A tryptophan on a strand, next to a largely nonpolar helix, marks this site on an AMP-binding protein from an unclassified Pseudomonas. The binder is an 85-residue minibinder with three helices.

Target sequence: AAGVGSDNIVPVCMERSVEMVVALLGIVHAGAAWLPLDPELPTTRLAFLIEDADAKVTLTQAQWLSRLPVGHQAWTLDALPQASA

Starting binder: MSKEEKKKRRKKYKKIADEIFEELEKKNEENSKKMGGKKIFKISKKDERELKKLLFEAFADKGIDVDLFFKKAEETAKKLKKVVN

In silico complex, binder last:
């Protein structure tokens, strides 16, 4: 078993949205904990919180991606498919 | 069923989703004391089922393919498990 299991923290840097709920479900399915980040915080504060959490990846939206620390692994969830109809 | 009823149902579910986010944030504040002051969040399987039901109906109103949404959440979880291990 992994030594970091459900204690891993995955920050979520998003405004309230459908994408934020996708991030939540993904984190829960992975057995990790969710850390909400206010995307309006300064980049230095976001970097501190991410480093303090020992985060390996942050889930975010394209509009906030550039606010995250350079070199930090960040995934955007903005591209949700629309129903064919 | 009237268009007004569909619109009221959509607003009701969005309001419920907002309340769920607020409750998740409150639980995250409580858990932050347990994890060295970090705001983290975990939800139960019962609450996850309730959240999925609400998302299903809300997504139908927005033309989002619910099956693809949950598949995307599962794929996100698989990626997270590889990174957080």
């Amino acid at each position: 078993a992994a030594g970091v299991g459900s204690d891993n923290i995955v920050p979520v840097c998003m405004e309230r949205s459908v994408e934020m709920v996708v991030a939540l479900l993904g984190i829960v399915h992975a057995g990790a904990a969710w850390l909400p980040l206010d995307p309006e915080l300064p980049t230095t504060r976001l970097a501190f919180l991410i480093e303090d959490a020992d985060a390996k990846v942050t889930l975010t939206q394209a509009q906030w991606l550039s606010r995250l620390p350079v070199g930090h692994q960040a995934w955007t969830l903005d591209a949700l498919p629309q129903a064919s109809a | 069923m009237s268009k007004e009823e569909k619109k009221k149902r959509r607003k009701k579910y969005k309001k419920i989703a907002d309340e769920i986010f607020e409750e998740l944030e409150k639980k995250n504040e409580e858990n932050s004391k347990k994890m060295g002051g970090k705001k983290i969040f975990k939800i139960s399987k019962k609450d996850e089922r309730e959240l999925k039901k609400l998302l299903f109906e809300a997504f139908a109103d927005k033309g989002i393919d619910v099956d693809l949404f949950f598949k995307k959440a599962e794929e996100t979880a698989k990626k997270l498990k590889k990174v957080v291990n």

Every structure and every effect on binding described here is computed, not measured. Each candidate is built on the template, the best design so far, and compared with it.

The first candidate, T76Q/V83D/V84E, alters the binder's third helix, where T76 rests on target G26, V83 on target K56, V57 and W75, and V84 on target N8. The variant is a drop, predicted to bind worse. No reliable pose emerges. Acids may suit these valine sites poorly, though the three substitutions cannot be separated.

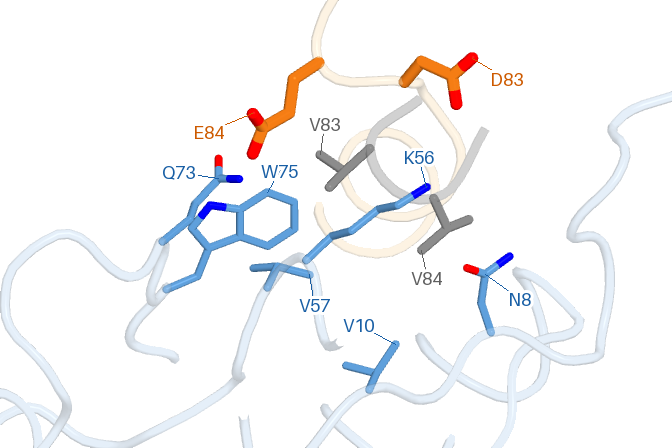
V83D and V84E laid onto the template's pose near target N8, K56, V57 and W75, with old side chains gray, new ones orange and target residues blue. Throughout, dashed lines are the polar contacts of just the one model drawn; only those that persist from model to model count as bonds in the text.

In F41Y/A73I/L80H, binder F41 starts out against target W34, A73 against target L25, and binder L80 among target V10, I27, A30 and W75. The predicted effect is affinity-reducing. Again the binder finds no dependable placement. A polar histidine in that greasy pocket is one plausible cause, and crowding at 73 is another.

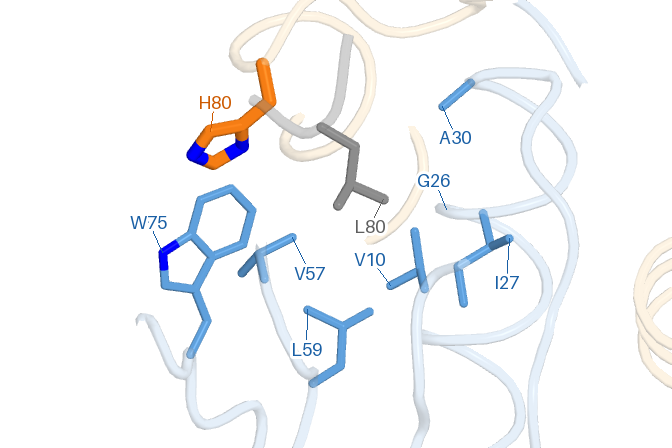
L80H laid onto the template's pose among target V10, I27, A30 and W75.

K72E reverses the charge of a binder lysine lying on target L80. This form is predicted to grip about as tightly, and the template stays. The glutamate lies on target V22, while binder F69 leaves target L25. Charge seems to matter little here.

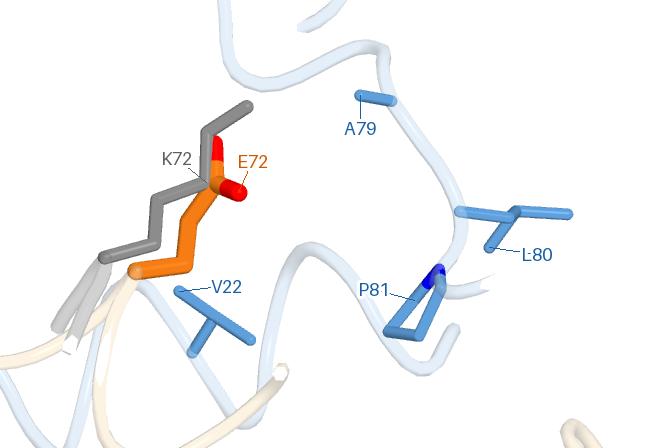
K72E beside target V22 and L80.

F41W enlarges the binder loop residue that touches target W34 and pairs with its backbone. Modelled binding is essentially unaltered. The tryptophan keeps both interactions and reaches target L24, which suggests room for a larger ring but little reward for it.

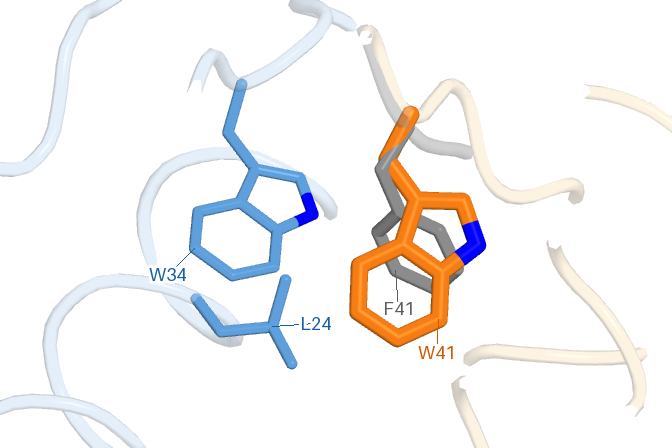
F41W with target L24 and W34.

E25Y replaces a first-helix glutamate that only grazes target R16. It leaves the binder no more or less sticky in prediction. The tyrosine finds no lasting partner and binder L24 loses target W34, so neither original contact appears critical in this pose.

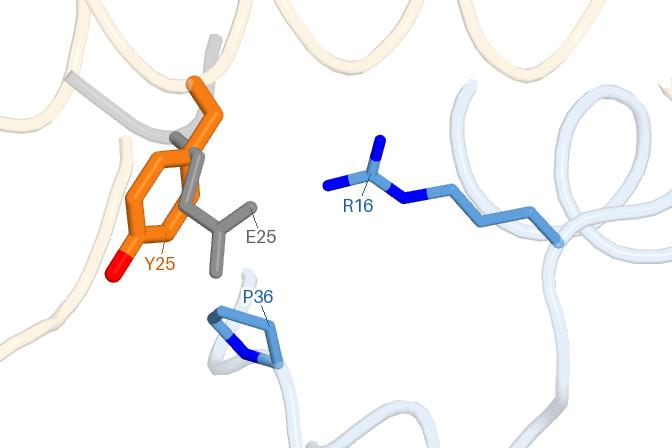
E25Y near target R16 and P36.

L24M changes that binder leucine against target W34. The predicted verdict is no gain, no loss. Methionine touches target L24 as well as W34, and binder K42 gains a hydrogen bond to the backbone of target G31. One flexible nonpolar chain apparently serves as well as the other.

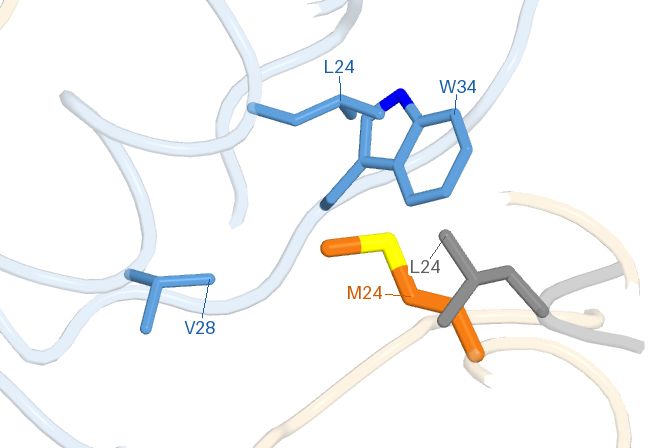
L24M near target L24, V28 and W34.

T76I/N85L changes the threonine over target G26 and the binder's terminal residue, which has no stable contact. The pair is computed to be affinity-enhancing and becomes the template. I76 covers target V22, G26 and L77, whereas L85 only brushes target N8. Isoleucine probably fills the nonpolar space beside the glycine better than threonine does, although it is not tested alone.

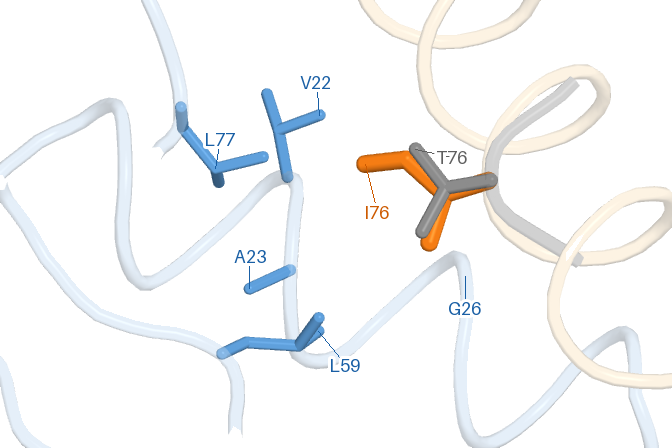
T76I among target V22, G26 and L77.

E25Q/L55M/F70I alters binder residues that, in this template, form a salt bridge with target R16, touch target V21 and touch target L25, respectively. This form is expected to grip about as tightly and is not kept. Q25 hydrogen-bonds to the arginine, and M55 reaches target L25 as I70 nearly lets go of it. Small gains and losses may cancel.

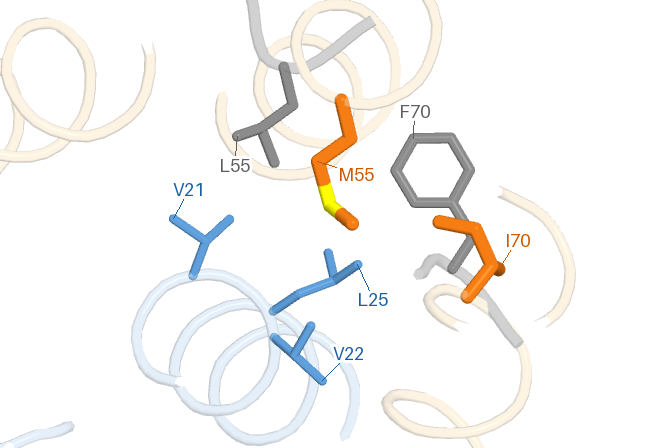
L55M and F70I by target V21, V22 and L25.

K72E is tried on the current template, where the lysine rests on target V22. The model reports binding much as before. The glutamate moves to target L80, and binder V84 recovers a backbone hydrogen bond to target N8. Position 72 seems able to use either nonpolar neighbor with either charge.

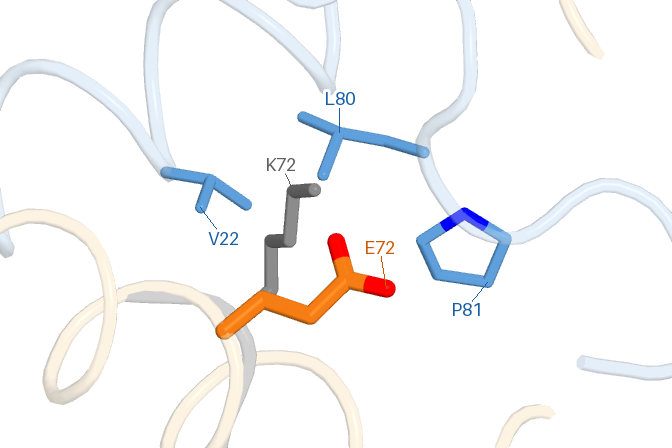
K72E near target V22, L80 and P81.

K72E/A77S combines that reversal with a change to the binder alanine against target G26, H29 and A30. Predicted stickiness hardly moves, and the template stands. E72 stays on target V22, while serine keeps the alanine's contacts and hydrogen-bonds to the backbone of target A30. The bond may only repay the cost of burying a hydroxyl.

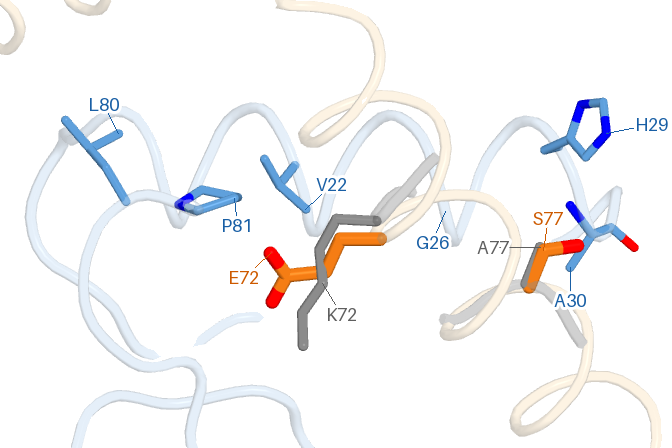
K72E and A77S with target V22, G26, H29 and A30.

R10E/F69N/A77R changes all three binder helices. R10 forms a salt bridge with target E19, F69 lies on target V18, V22 and L80, and A77 sits against target G26, H29 and A30. The variant is a keeper, predicted to bind far better, and is the new template. E10 has no persistent contact, N69 keeps only target V22, and R77 lies on target H29 and A30.

The pose also shifts. In the binder's first helix, Y13 leaves target V18, and D18 and F21 leave target R16. Binder I20 now meets target L25, binder L24 meets target L24, and binder E23 hydrogen-bonds to target H29. The substituted residues themselves lose contacts, so the gain probably comes from this reseating, which this candidate cannot attribute to any one substitution.

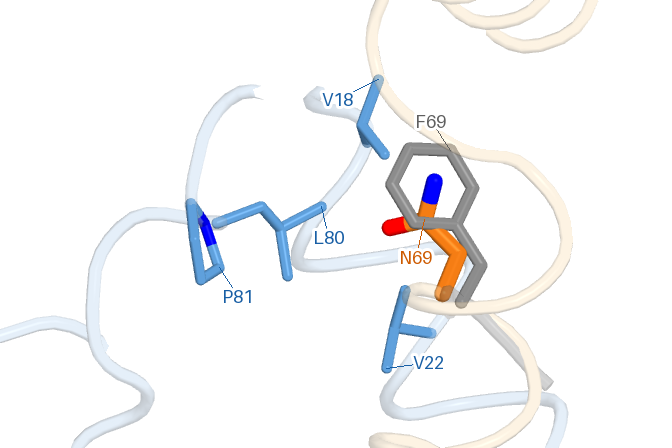
F69N near target V18, V22 and L80.

I20W/D65V/K72F acts on binder I20, which touches target L25, on D65, which has no regular partner, and on K72, which spans target V22 and L80. The prediction is strongly affinity-reducing. F72 spreads over target V22, L77, L80 and P81, but W20 and V65 scarcely reach the target. The pose moves and the bond from binder E23 to target H29 disappears. Tryptophan may be too bulky for the isoleucine's seat.

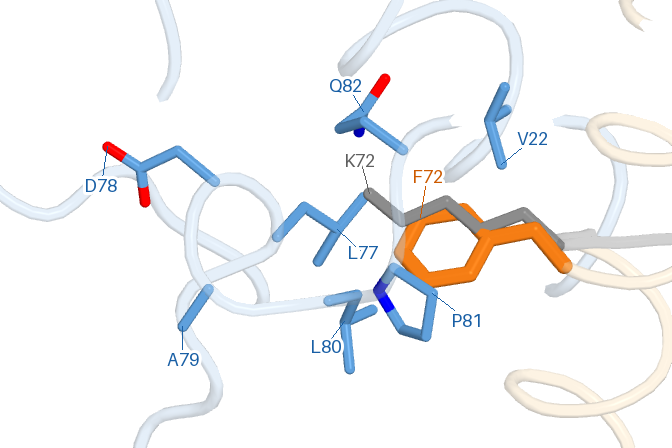
K72F among target V22, L77, L80 and P81.

L24Y/I43F/L54E replaces binder L24, on target L24, L25 and W34, binder I43, on target L24 and W34, and binder L54, on target R16 and S17. This form is predicted to grip far less tightly. F43 touches target L24 and V28, while Y24 and E54 hold nothing steadily in the shifted pose. The aromatic rings may overfill the space beside target W34, and the new acid makes no salt bridge with target R16.

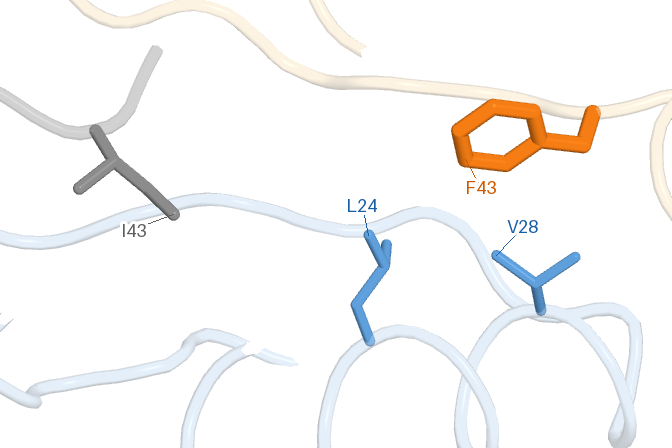
I43F by target L24 and V28, with the old binder laid onto the new pose.

I20Q/K72N/I76A changes binder residues lying on target L25, on target V22 and L80, and on target V22, G26 and L77, respectively. Modelled binding is impaired. None of the new side chains keeps a steady contact, the pose moves, and binder E50 loses its salt bridge with target R16. Smaller or more polar residues probably leave the target's nonpolar helix undercovered.

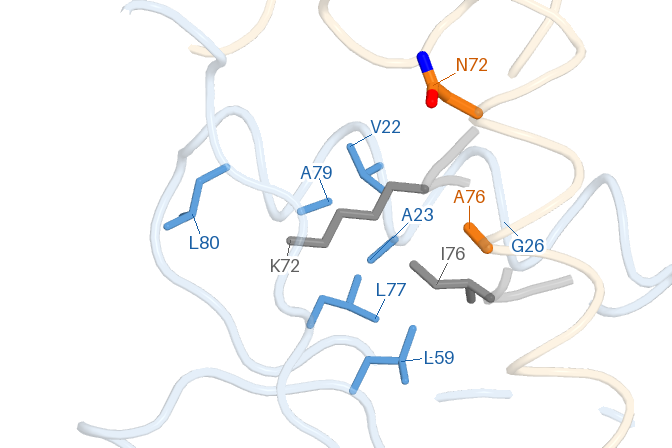
K72N and I76A near target V22, G26, L77 and L80.

F41I/R77Y exchanges the binder ring on target W34, L35 and P36 and the binder arginine on target H29 and A30. The pair makes the binder less sticky in prediction. I41 keeps only target W34, including a backbone hydrogen bond. Y77 touches the same residues as arginine did, yet the pose shifts and binder I20 and E23 lose their partners. Either substitution could be responsible.

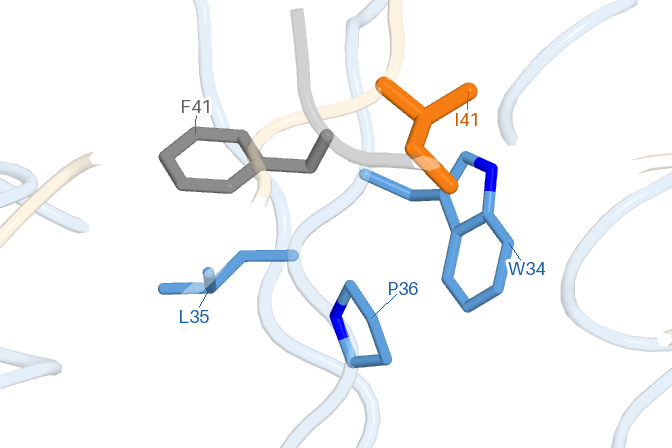
F41I beside target W34, L35 and P36.

V83I adds a carbon to the binder valine on target W75. The prediction shows no real gain or loss, so valine stays. Isoleucine also reaches target V57, but this edge of the site seems satisfied by either branched side chain.

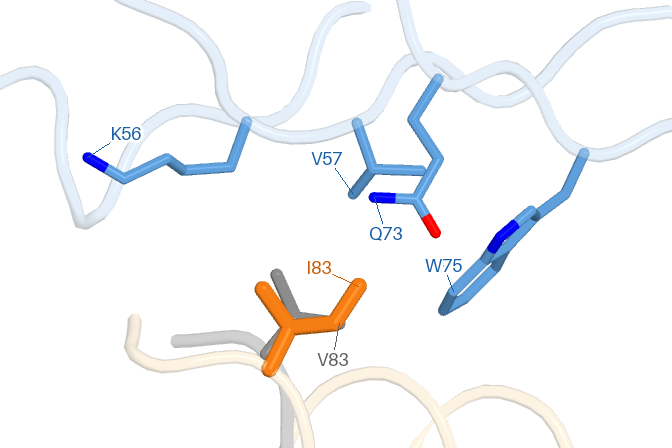
V83I near target V57 and W75.

D65E/K72R preserves both charges, at a binder loop position without a steady partner and at the lysine on target V22 and L80. The pair is computed to be roughly affinity-neutral and is not carried forward. E65 remains free, and R72 merely skims target V22, L77 and D78. The lysine's packing looks dispensable.

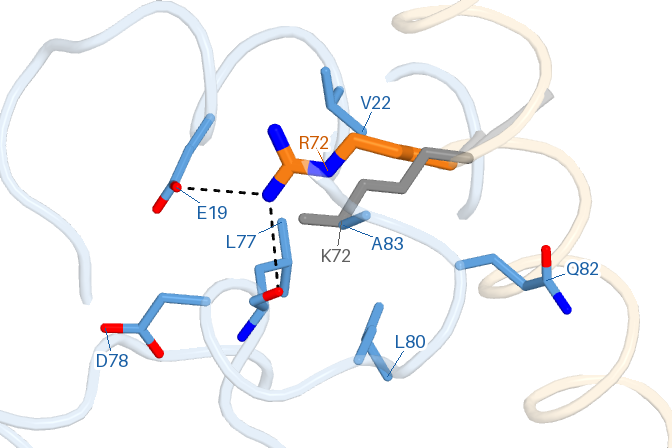
K72R near target V22, L77, D78 and L80.

N69F restores the original ring where the binder's asparagine touches only target V22. This form is predicted to grip more tightly and becomes the template. Phenylalanine contacts target V18, V21, V22, L25 and L80, a nonpolar patch that presumably suits it better than a small amide. The earlier large gain therefore probably came despite F69N, from R10E, A77R or both.

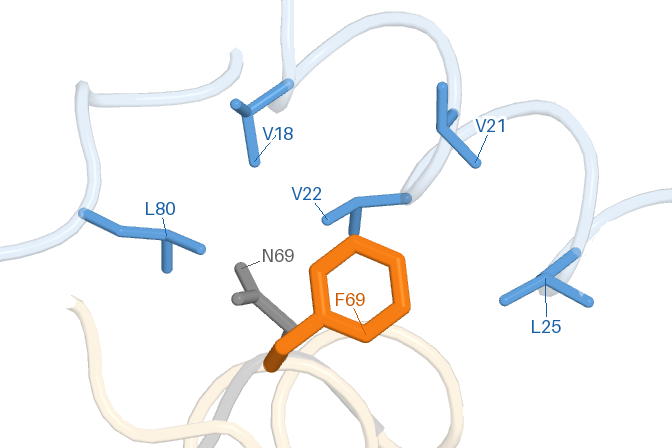
N69F among target V18, V21, V22, L25 and L80.

R77S shortens the binder arginine lying on target H29 and A30. Modelled binding is severely impaired. Serine keeps those contacts, adds target G26 and hydrogen-bonds to the backbone of target A30, but the pose shifts. Binder Y13, D18 and F21 return to their earlier partners, while binder I20, E23 and L24 lose the contacts gained on reseating. Arginine thus appears to sustain the newer pose, though its own contacts do not explain how. That would fit serine being harmless earlier, when it replaced alanine in the older pose.

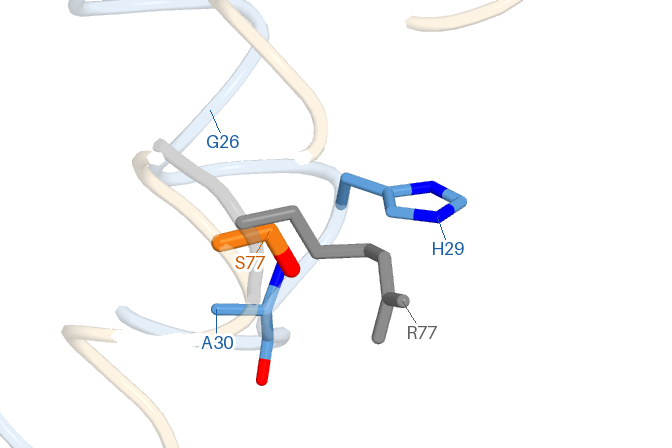
R77S with target G26, H29 and A30.

The best design carries R10E/T76I/A77R/N85L, with F69 back in place. It is predicted to bind far better than the starting binder, with a confidently modelled interface.

Final binder: MSKEEKKKREKKYKKIADEIFEELEKKNEENSKKMGGKKIFKISKKDERELKKLLFEAFADKGIDVDLFFKKAEEIRKKLKKVVL

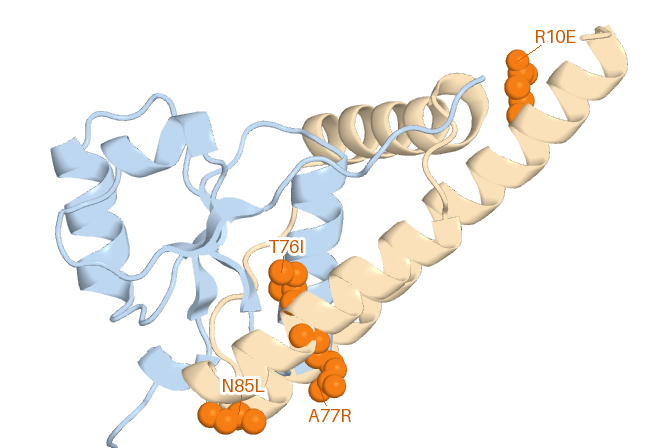
The final complex, with the target pale blue, the binder pale orange and side chains that differ from the start as orange spheres.

The predictions favor a binder that covers the target's nonpolar helix from both sides. On the third helix, they favor phenylalanine at 69 over target V18, V21, V22 and L25, and arginine at 77 by target H29 and A30. These two have the clearest support from single substitutions. Isoleucine at 76 over target G26, leucine at 80 in the pocket by target W75, and valine or isoleucine at 83 extend that face.

On the other side, the favored pose has aliphatic residues at binder 20, 24 and 43 against target L24, L25 and W34, and an aromatic at 41 paired with the target strand. Binder E23 hydrogen-bonds to target H29, a bond lost in every candidate that disturbs this pose. Binder D47 and E50 form salt bridges with target R16, though neither is varied. Position 72 accepts either charge.

The predictions disfavor serine in place of R77 and asparagine in place of F69. With less certainty, because the substitutions come in groups, they also disfavor polar residues at binder 20, 54, 76, 80, 83 and 84, alanine at 76, and large rings at 20, 24 and 43. An extra local contact often brings no predicted benefit, so each substitution is best judged by how the whole binder sits.